The target was large ribosomal RNA subunit accumulation protein YceD from Psychromonas.

Target sequence: MQKVKLPISVDSVRAANNRLEIEASLDKSLLSRLRESTNSINSDIDTYFSFNVDQQKLKIIEGKVSVAVELTCQRCNEPMTYQCESEFTYCPVLNKEQENNLPDVYEPIYYDENGEVNLHQIVEDELLLTLPQIAKHAIEECQYSNYESSFGEIEEEEERPNPFDALAQLKRK

Starting nanobody (VHH), numbered sequentially rather than by an antibody scheme: QLQLVESGGGLVQAGGSMRLSCAASRNVVFPKVGWHRQAPGKQRELVAKIDSDRTDYADSVKGRFTISRDNTKNTVYLQMNSLKVEDTAVYYCAALRLFESDPYWGQGTQVTVSS

Predicted complex (target, then binder):
Amino acid sequence: MQKVKLPISVDSVRAANNRLEIEASLDKSLLSRLRESTNSINSDIDTYFSFNVDQQKLKIIEGKVSVAVELTCQRCNEPMTYQCESEFTYCPVLNKEQENNLPDVYEPIYYDENGEVNLHQIVEDELLLTLPQIAKHAIEECQYSNYESSFGEIEEEEERPNPFDALAQLKRK
Amino acid sequence: QLQLVESGGGLVQAGGSMRLSCAASRNVVFPKVGWHRQAPGKQRELVAKIDSDRTDYADSVKGRFTISRDNTKNTVYLQMNSLKVEDTAVYYCAALRLFESDPYWGQGTQVTVSS
Repeated sequence: MQKVKLPISVDSVRAANNRLEIEASLDKSLLSRLRESTNSINSDIDTYFSFNVDQQKLKIIEGKVSVAVELTCQRCNEPMTYQCESEFTYCPVLNKEQENNLPDVYEPIYYDENGEVNLHQIVEDELLLTLPQIAKHAIEECQYSNYESSFGEIEEEEERPNPFDALAQLKRK
Repeated sequence: QLQLVESGGGLVQAGGSMRLSCAASRNVVFPKVGWHRQAPGKQRELVAKIDSDRTDYADSVKGRFTISRDNTKNTVYLQMNSLKVEDTAVYYCAALRLFESDPYWGQGTQVTVSS
């Protein structure tokens, strides 16, 4: 039986010449950097790669990645589900000169020592870029139980008459 | 644009064997592929599927049918052994893409099992 796996690396030139498309679910255990940057990875990663040749004869790699992760809301300190999604277009390069001449619409990626392109690196790099620097629910969605530590500080500085407006919005939702 | 084409159907005597093929029109590797069948007047039913590294079979075909694929040929197979008259149906292959909700279906191939 032949199983579908996303290869770690690929001969992208041959894949582009063959118009290869890959759809695969990547095992979440393989994405250590994403795991370390989140509370948990809640699903396997959905991946799509399409290898093609553009009008300028460049060998391009188009794709999509998607995964659900758990983060901690920085406002209420409760868990939140965050959907990481990215679409991308890469073009492999050999050196800095090729990178500098690449059309702006393409992201550069270097060939490895074997002349291949690391697809797992693309997946994890793209997903990491989707993570917010400060994770928060919408104010209406926050759990009320941990709100007290941040509430007292807000009243003293900004909206003296309505320090509870943001908190009341959270309570109603 | 993407098309799935079934082949290999036909007439076979009960107890016989038959292998169905499903070829994709593009060089695409799917994580989820399968075979369904529809007998006259019946609902279409799942026969066998591959979901990444797992296979599943309908109870009525377990042990007699084997699903497999060859990604170098963009082809999915259904090996059918010990065929019974009740296996008579139109057999359809299907593929589900991860970023789309609706499966792609082939046009179907007739399998007729005579007693």

All structures and binding effects described here were computed, and none was measured.

## Design 1: V29I

V29, in the binder's CDR1, rested against target V4 and formed backbone-to-backbone hydrogen bonds with target E21 and E23. With V29I in place, the target was predicted to be held more tightly. Isoleucine kept those contacts and also reached target L20, so its extra carbon probably filled out a small hydrophobic patch. V29I was carried forward.

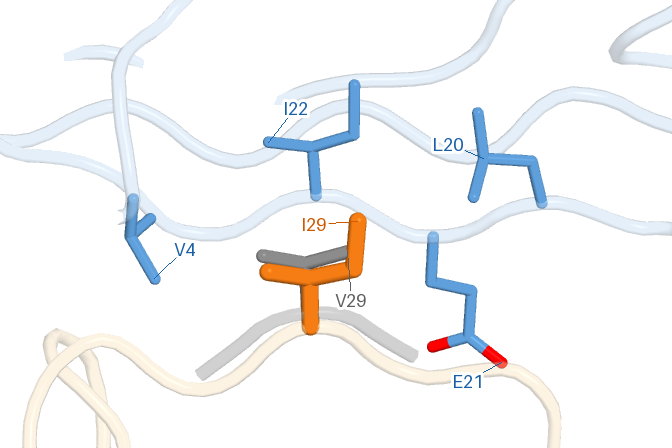
V29I beside target V4, L20, E21 and I22, with the old side chain gray, the new one orange and target residues blue. Dashes in these pictures mark polar contacts in a single prediction; the discussion ignores those that don't recur across predictions.

## Design 2: P31D

P31 in CDR1 lay against target E23. As for P31D, the binder ended up with far worse predicted binding than the best design so far, and no reliable pose emerged. A carboxylate next to E23 would be repelled, and losing proline may also have loosened the loop. Proline stayed.

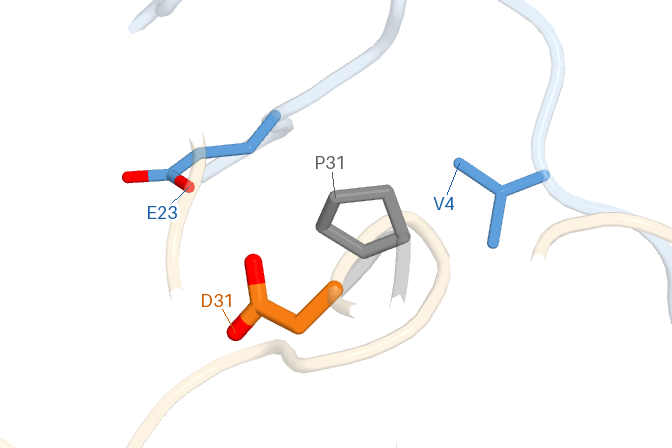
P31D laid onto the earlier design's pose, near target V4 and E23.

## Design 3: L98I

L98 in CDR3 touched target E23, A24 and D46, and its backbone hydrogen-bonded to E23. When L98I was applied, modelled binding weakened. Isoleucine had the same partners, so the contacts did not explain the loss, although branching closer to the backbone may have fitted less well. Leucine was retained.

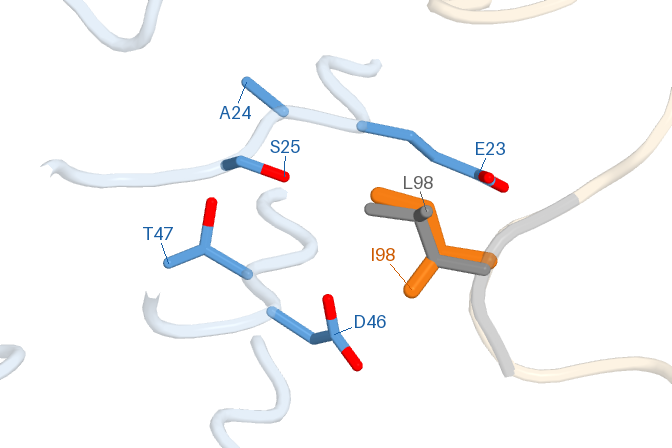
L98I with target E23, A24, S25, D46 and T47.

## Design 4: S52I+F99Y

S52 in CDR2 only grazed target K3 and V4, whereas F99 in CDR3 lay across target strand residues D46, T47, Y48, K64, V65 and S66. For the S52I+F99Y variant, predicted binding deteriorated sharply, and the binder could not be placed with confidence. The tyrosine hydroxyl may have lacked room, or isoleucine may have crowded the target's N-terminus. Neither substitution was tested alone, and both were dropped.

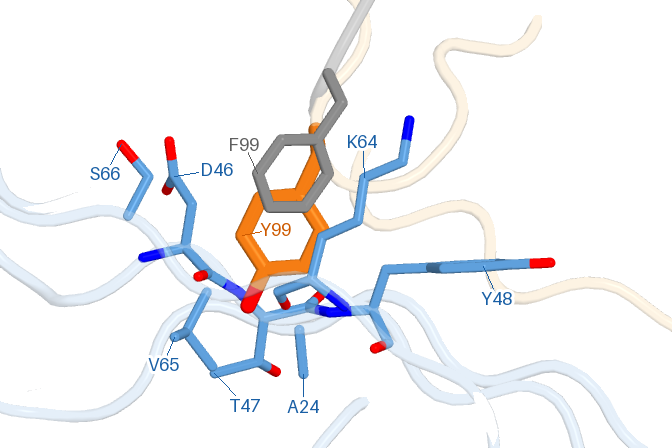
F99Y laid onto the earlier design's pose, among target A24, D46, T47, Y48, K64, V65 and S66.

## Design 5: L98P

Binder L98 met the target through both its side chain and its backbone hydrogen bond to E23. Relative to the best design so far, L98P was predicted to be highly detrimental to binding, and it gave no dependable pose. Proline has no amide hydrogen and restricts the backbone, so it plausibly broke that bond and distorted CDR3. It was not kept.

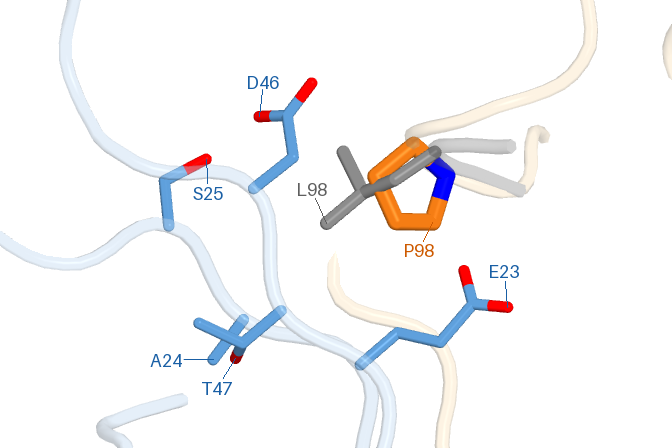
L98P laid onto the earlier design's pose, with target E23, A24, S25, D46 and T47.

## Design 6: I29V+S101E

Binder I29 touched target V4 and L20, while S101 in CDR3 had no lasting contact. With I29V+S101E, the target was expected to be held more weakly. Valine lost L20, and E101 found no steady partner. This mirrored design 1 and pointed to position 29, though a cost from the added charge could not be excluded. The pair was discarded.

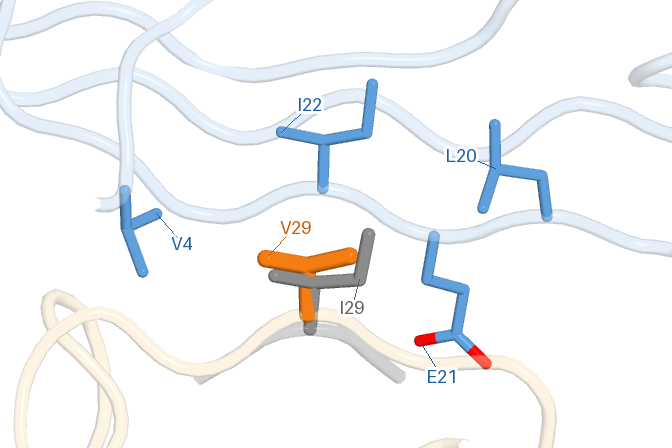
I29V beside target V4, L20, E21 and I22.

## Design 7: V28I

V28 in CDR1 leaned on target E21. As for V28I, the binder came out binding better in the prediction. Isoleucine gained no new partner, but it may have covered more of the aliphatic stem of that glutamate. V28I joined V29I in the best design so far.

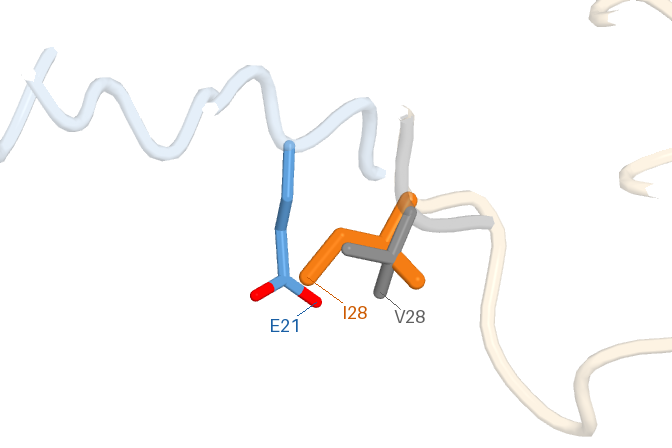
V28I next to target E21.

## Design 8: R54G

R54 in CDR2 made no consistent contact with the target. When R54G was applied, computed binding strengthened. Glycine just brushed target Q2 and K3, and the backbone of binder F99 gained a hydrogen bond to target E23. Meanwhile, binder I29, D53 and T55 lost their contacts with target V4, K3 and M1, respectively.

Removing a positive charge near K3, or letting CDR2 bend differently, could have helped, but these mixed changes gave no clear cause. R54G was carried forward.

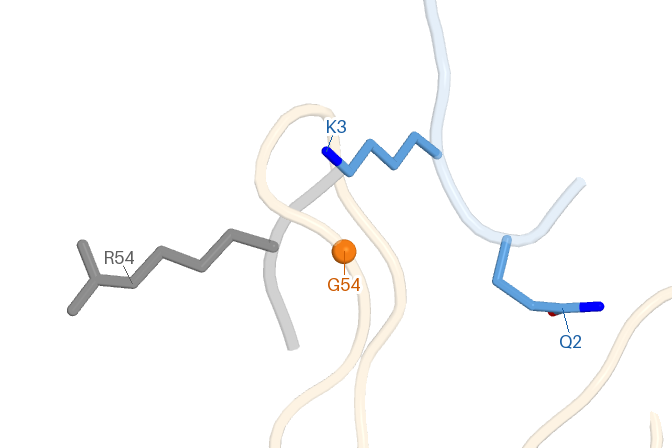
R54G near target Q2 and K3.

## Design 9: I29K

Binder I29 now sat against target L20 and I22. For the I29K variant, predicted binding deteriorated. Lysine preserved the backbone pairing and touched target V4 and L20 but not I22, and the bond from binder F99 to target E23 disappeared. A charged side chain was probably a poorer match for this nonpolar patch, and isoleucine stayed.

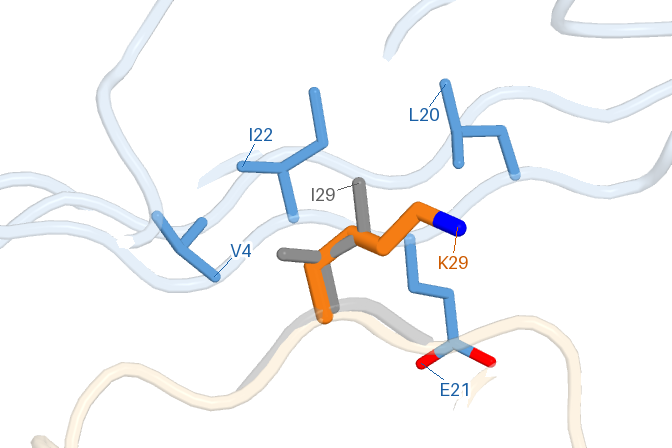
I29K among target V4, L20, E21 and I22.

## Design 10: R26K+L98I

R26 in CDR1 formed a salt bridge with target E21, and binder L98 still contacted target E23, A24 and D46. R26K+L98I was predicted to be strongly detrimental relative to the best design so far.

Both new residues kept their predecessors' contacts. Elsewhere, binder I29 regained target V4, binder R97 bridged to E21, and binder F99 lost its bond to E23. L98I had already been unfavorable alone, and the shorter reach of lysine may have added to the cost. Neither was kept.

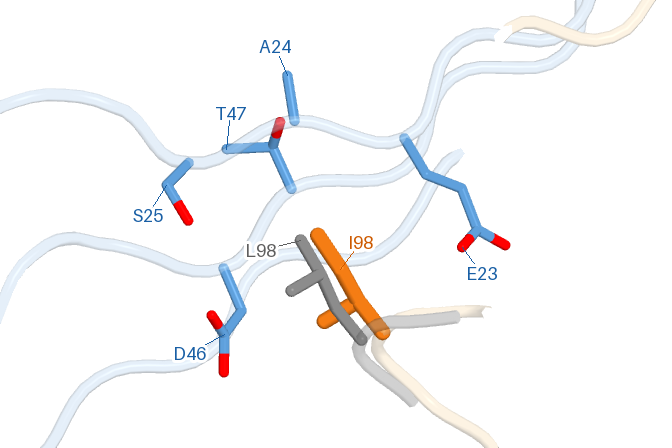
L98I, from the R26K+L98I design, with target E23, A24, S25, D46 and T47.

## Design 11: D51E+L98M

D51 in CDR2 skimmed target Q2, K3 and V4, while binder L98 occupied its site by target E23, A24 and D46. With D51E+L98M, the modelled hold on the target was much weaker.

The binder shifted, with M98 also reaching target T47 and E51 only skimming Q2 and K3. Binder I29 traded target I22 for V4, and the F99 backbone bond to target E23 was lost. Either longer, flexible side chain could have unsettled the fit, and both were dropped.

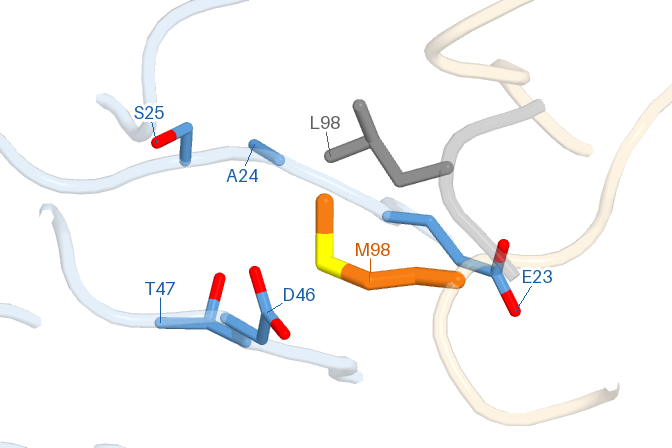
L98M with target E23, A24, S25, D46 and T47.

## Design 12: F30L+L98F

F30 in CDR1 made only glancing contact with target V4 and E23, and binder L98 lay on target E23, A24 and D46. As for F30L+L98F, the binder ended up with better predicted binding.

F98 kept the leucine's contacts and extended to target S25, while L30 remained peripheral. Binder I29 regained target V4. Binder F99 again lost its bond to E23, which suggested that this bond was dispensable. A flat ring covering more of the target strand was a plausible reason for the gain, but neither substitution was isolated. Both were carried forward.

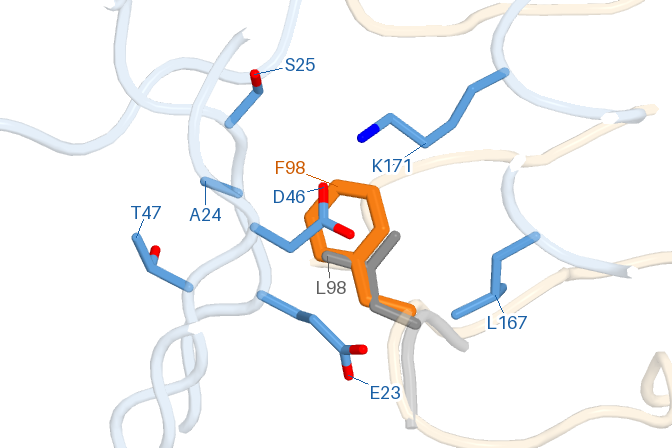
L98F with the old binder laid onto the new pose, showing target E23, A24, S25, D46, T47, L167 and K171.

## Design 13: N27L+K32Y

In CDR1, N27 hydrogen-bonded to the backbone of target N18, touched L20 and paired backbones with E21. Binder K32 had no stable contact. When N27L+K32Y was applied, predicted binding weakened.

Leucine kept L20 and E21 but lost the bond to N18, and Y32 found no steady partner. The pose moved, adding contacts from binder R26 and R97 to target E21. Losing the asparagine amide was a likely cause, although K32Y may have contributed. The pair was set aside.

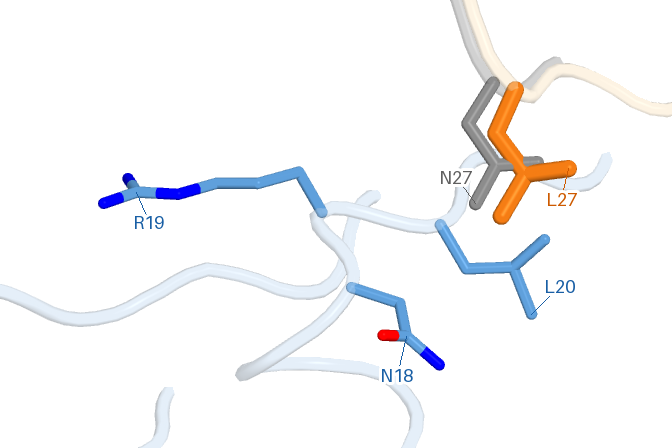
N27L near target N18, R19 and L20.

## Design 14: F99D

Binder F99 still spanned target D46 to Y48 and K64 to S66. For the F99D variant, computed binding deteriorated greatly. Aspartate formed a salt bridge with target K64 but gave up all of the ring's packing. An ion pair apparently could not make up for that buried surface, and phenylalanine stayed.

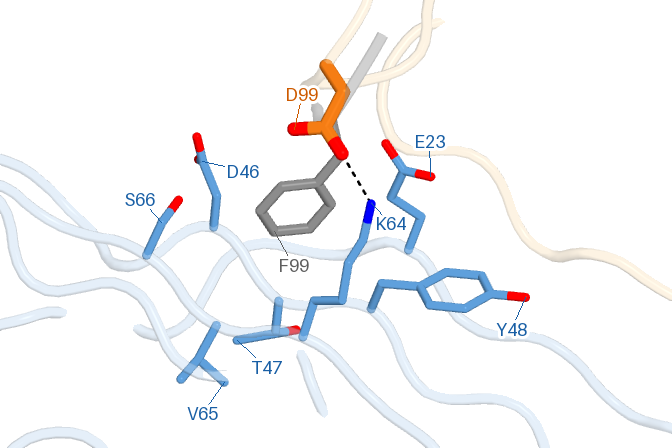
F99D with target E23, D46, T47, Y48, K64, V65 and S66.

## Design 15: F98I

Binder F98 covered target E23, A24, S25 and D46. Relative to the best design so far, F98I was predicted to be detrimental to binding. Isoleucine kept the backbone bond but no longer reached S25. Binder L30 settled against target E23, and framework R69 moved from target V4 to Q2. This single substitution supported the value of a ring at position 98, and F98 was retained.

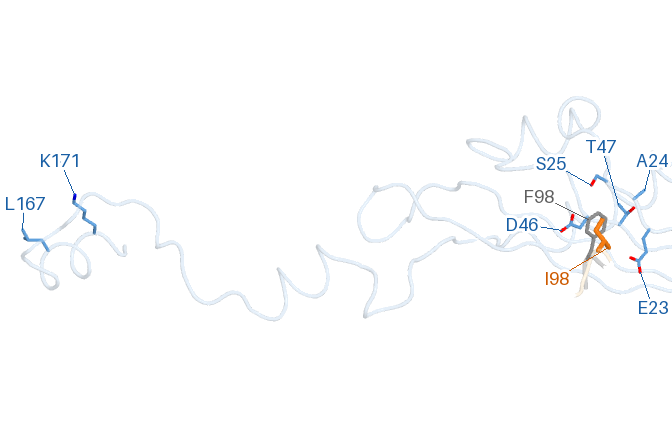
F98I with target E23, A24, S25, D46, T47, L167 and K171.

## Design 16: F99M

The ring of binder F99 lay across the target strands carrying Y48 and V65. With F99M, the target was predicted to be held far more weakly. Methionine made only faint contact with target E23 and S66. Hydrophobicity alone seemed insufficient at a site suited to a broad, rigid ring, and F99M was not adopted.

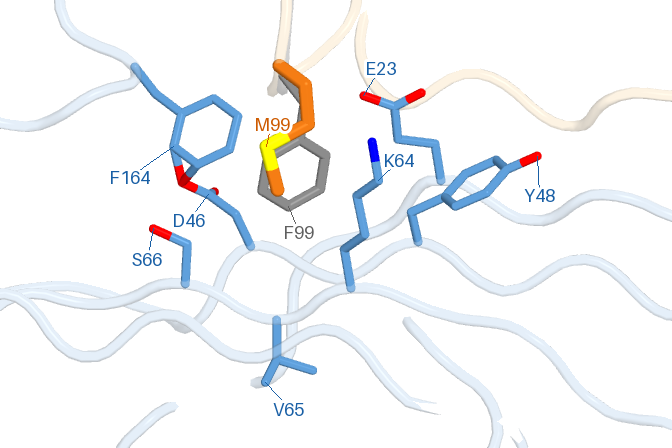
F99M with target E23, D46, Y48, K64, V65, S66 and F164.

## The best design and what the target favored

Design 12 was the best overall. It carried V28I+V29I+F30L+R54G+L98F, had a confidently modelled interface and was predicted to bind far better than the start.

Final sequence: QLQLVESGGGLVQAGGSMRLSCAASRNIILPKVGWHRQAPGKQRELVAKIDSDGTDYADSVKGRFTISRDNTKNTVYLQMNSLKVEDTAVYYCAALRFFESDPYWGQGTQVTVSS

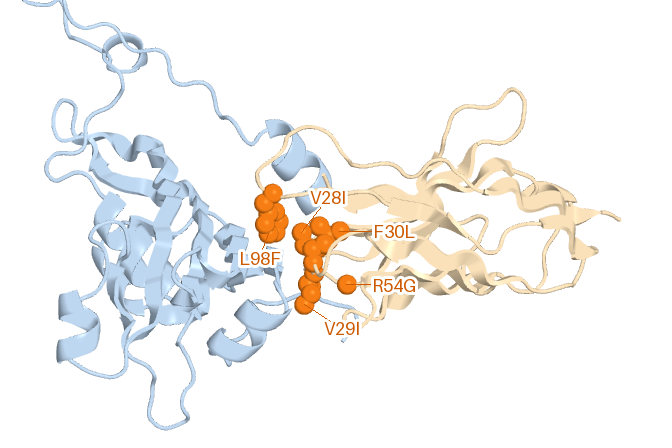
The final complex, with the target pale blue, the binder pale orange and side chains that differ from the start as orange spheres.

The predictions favored a binder that paired its CDR1 backbone with the target strand at E21 and E23 and added nonpolar bulk alongside. Isoleucine did better than valine at binder positions 28 and 29, with I29 finally resting on target V4 and I22. Polar links ran from binder R26, N27 and R97 to target E21, N18 and E23, respectively. In CDR3, phenylalanine was preferred at both 98 and 99, covering the target from E23 to S25, D46 to Y48 and K64 to S66. At the edge of the interface, glycine was favored over arginine at binder position 54.

The predictions argued against lysine at binder position 29, aspartate at 31, isoleucine or proline at 98, and trading the ring at 99 for a charged or flexible side chain. Tyrosine at 99, methionine at 98 and the replacements of R26 and N27 were tried only in pairs, so the case against each was less certain.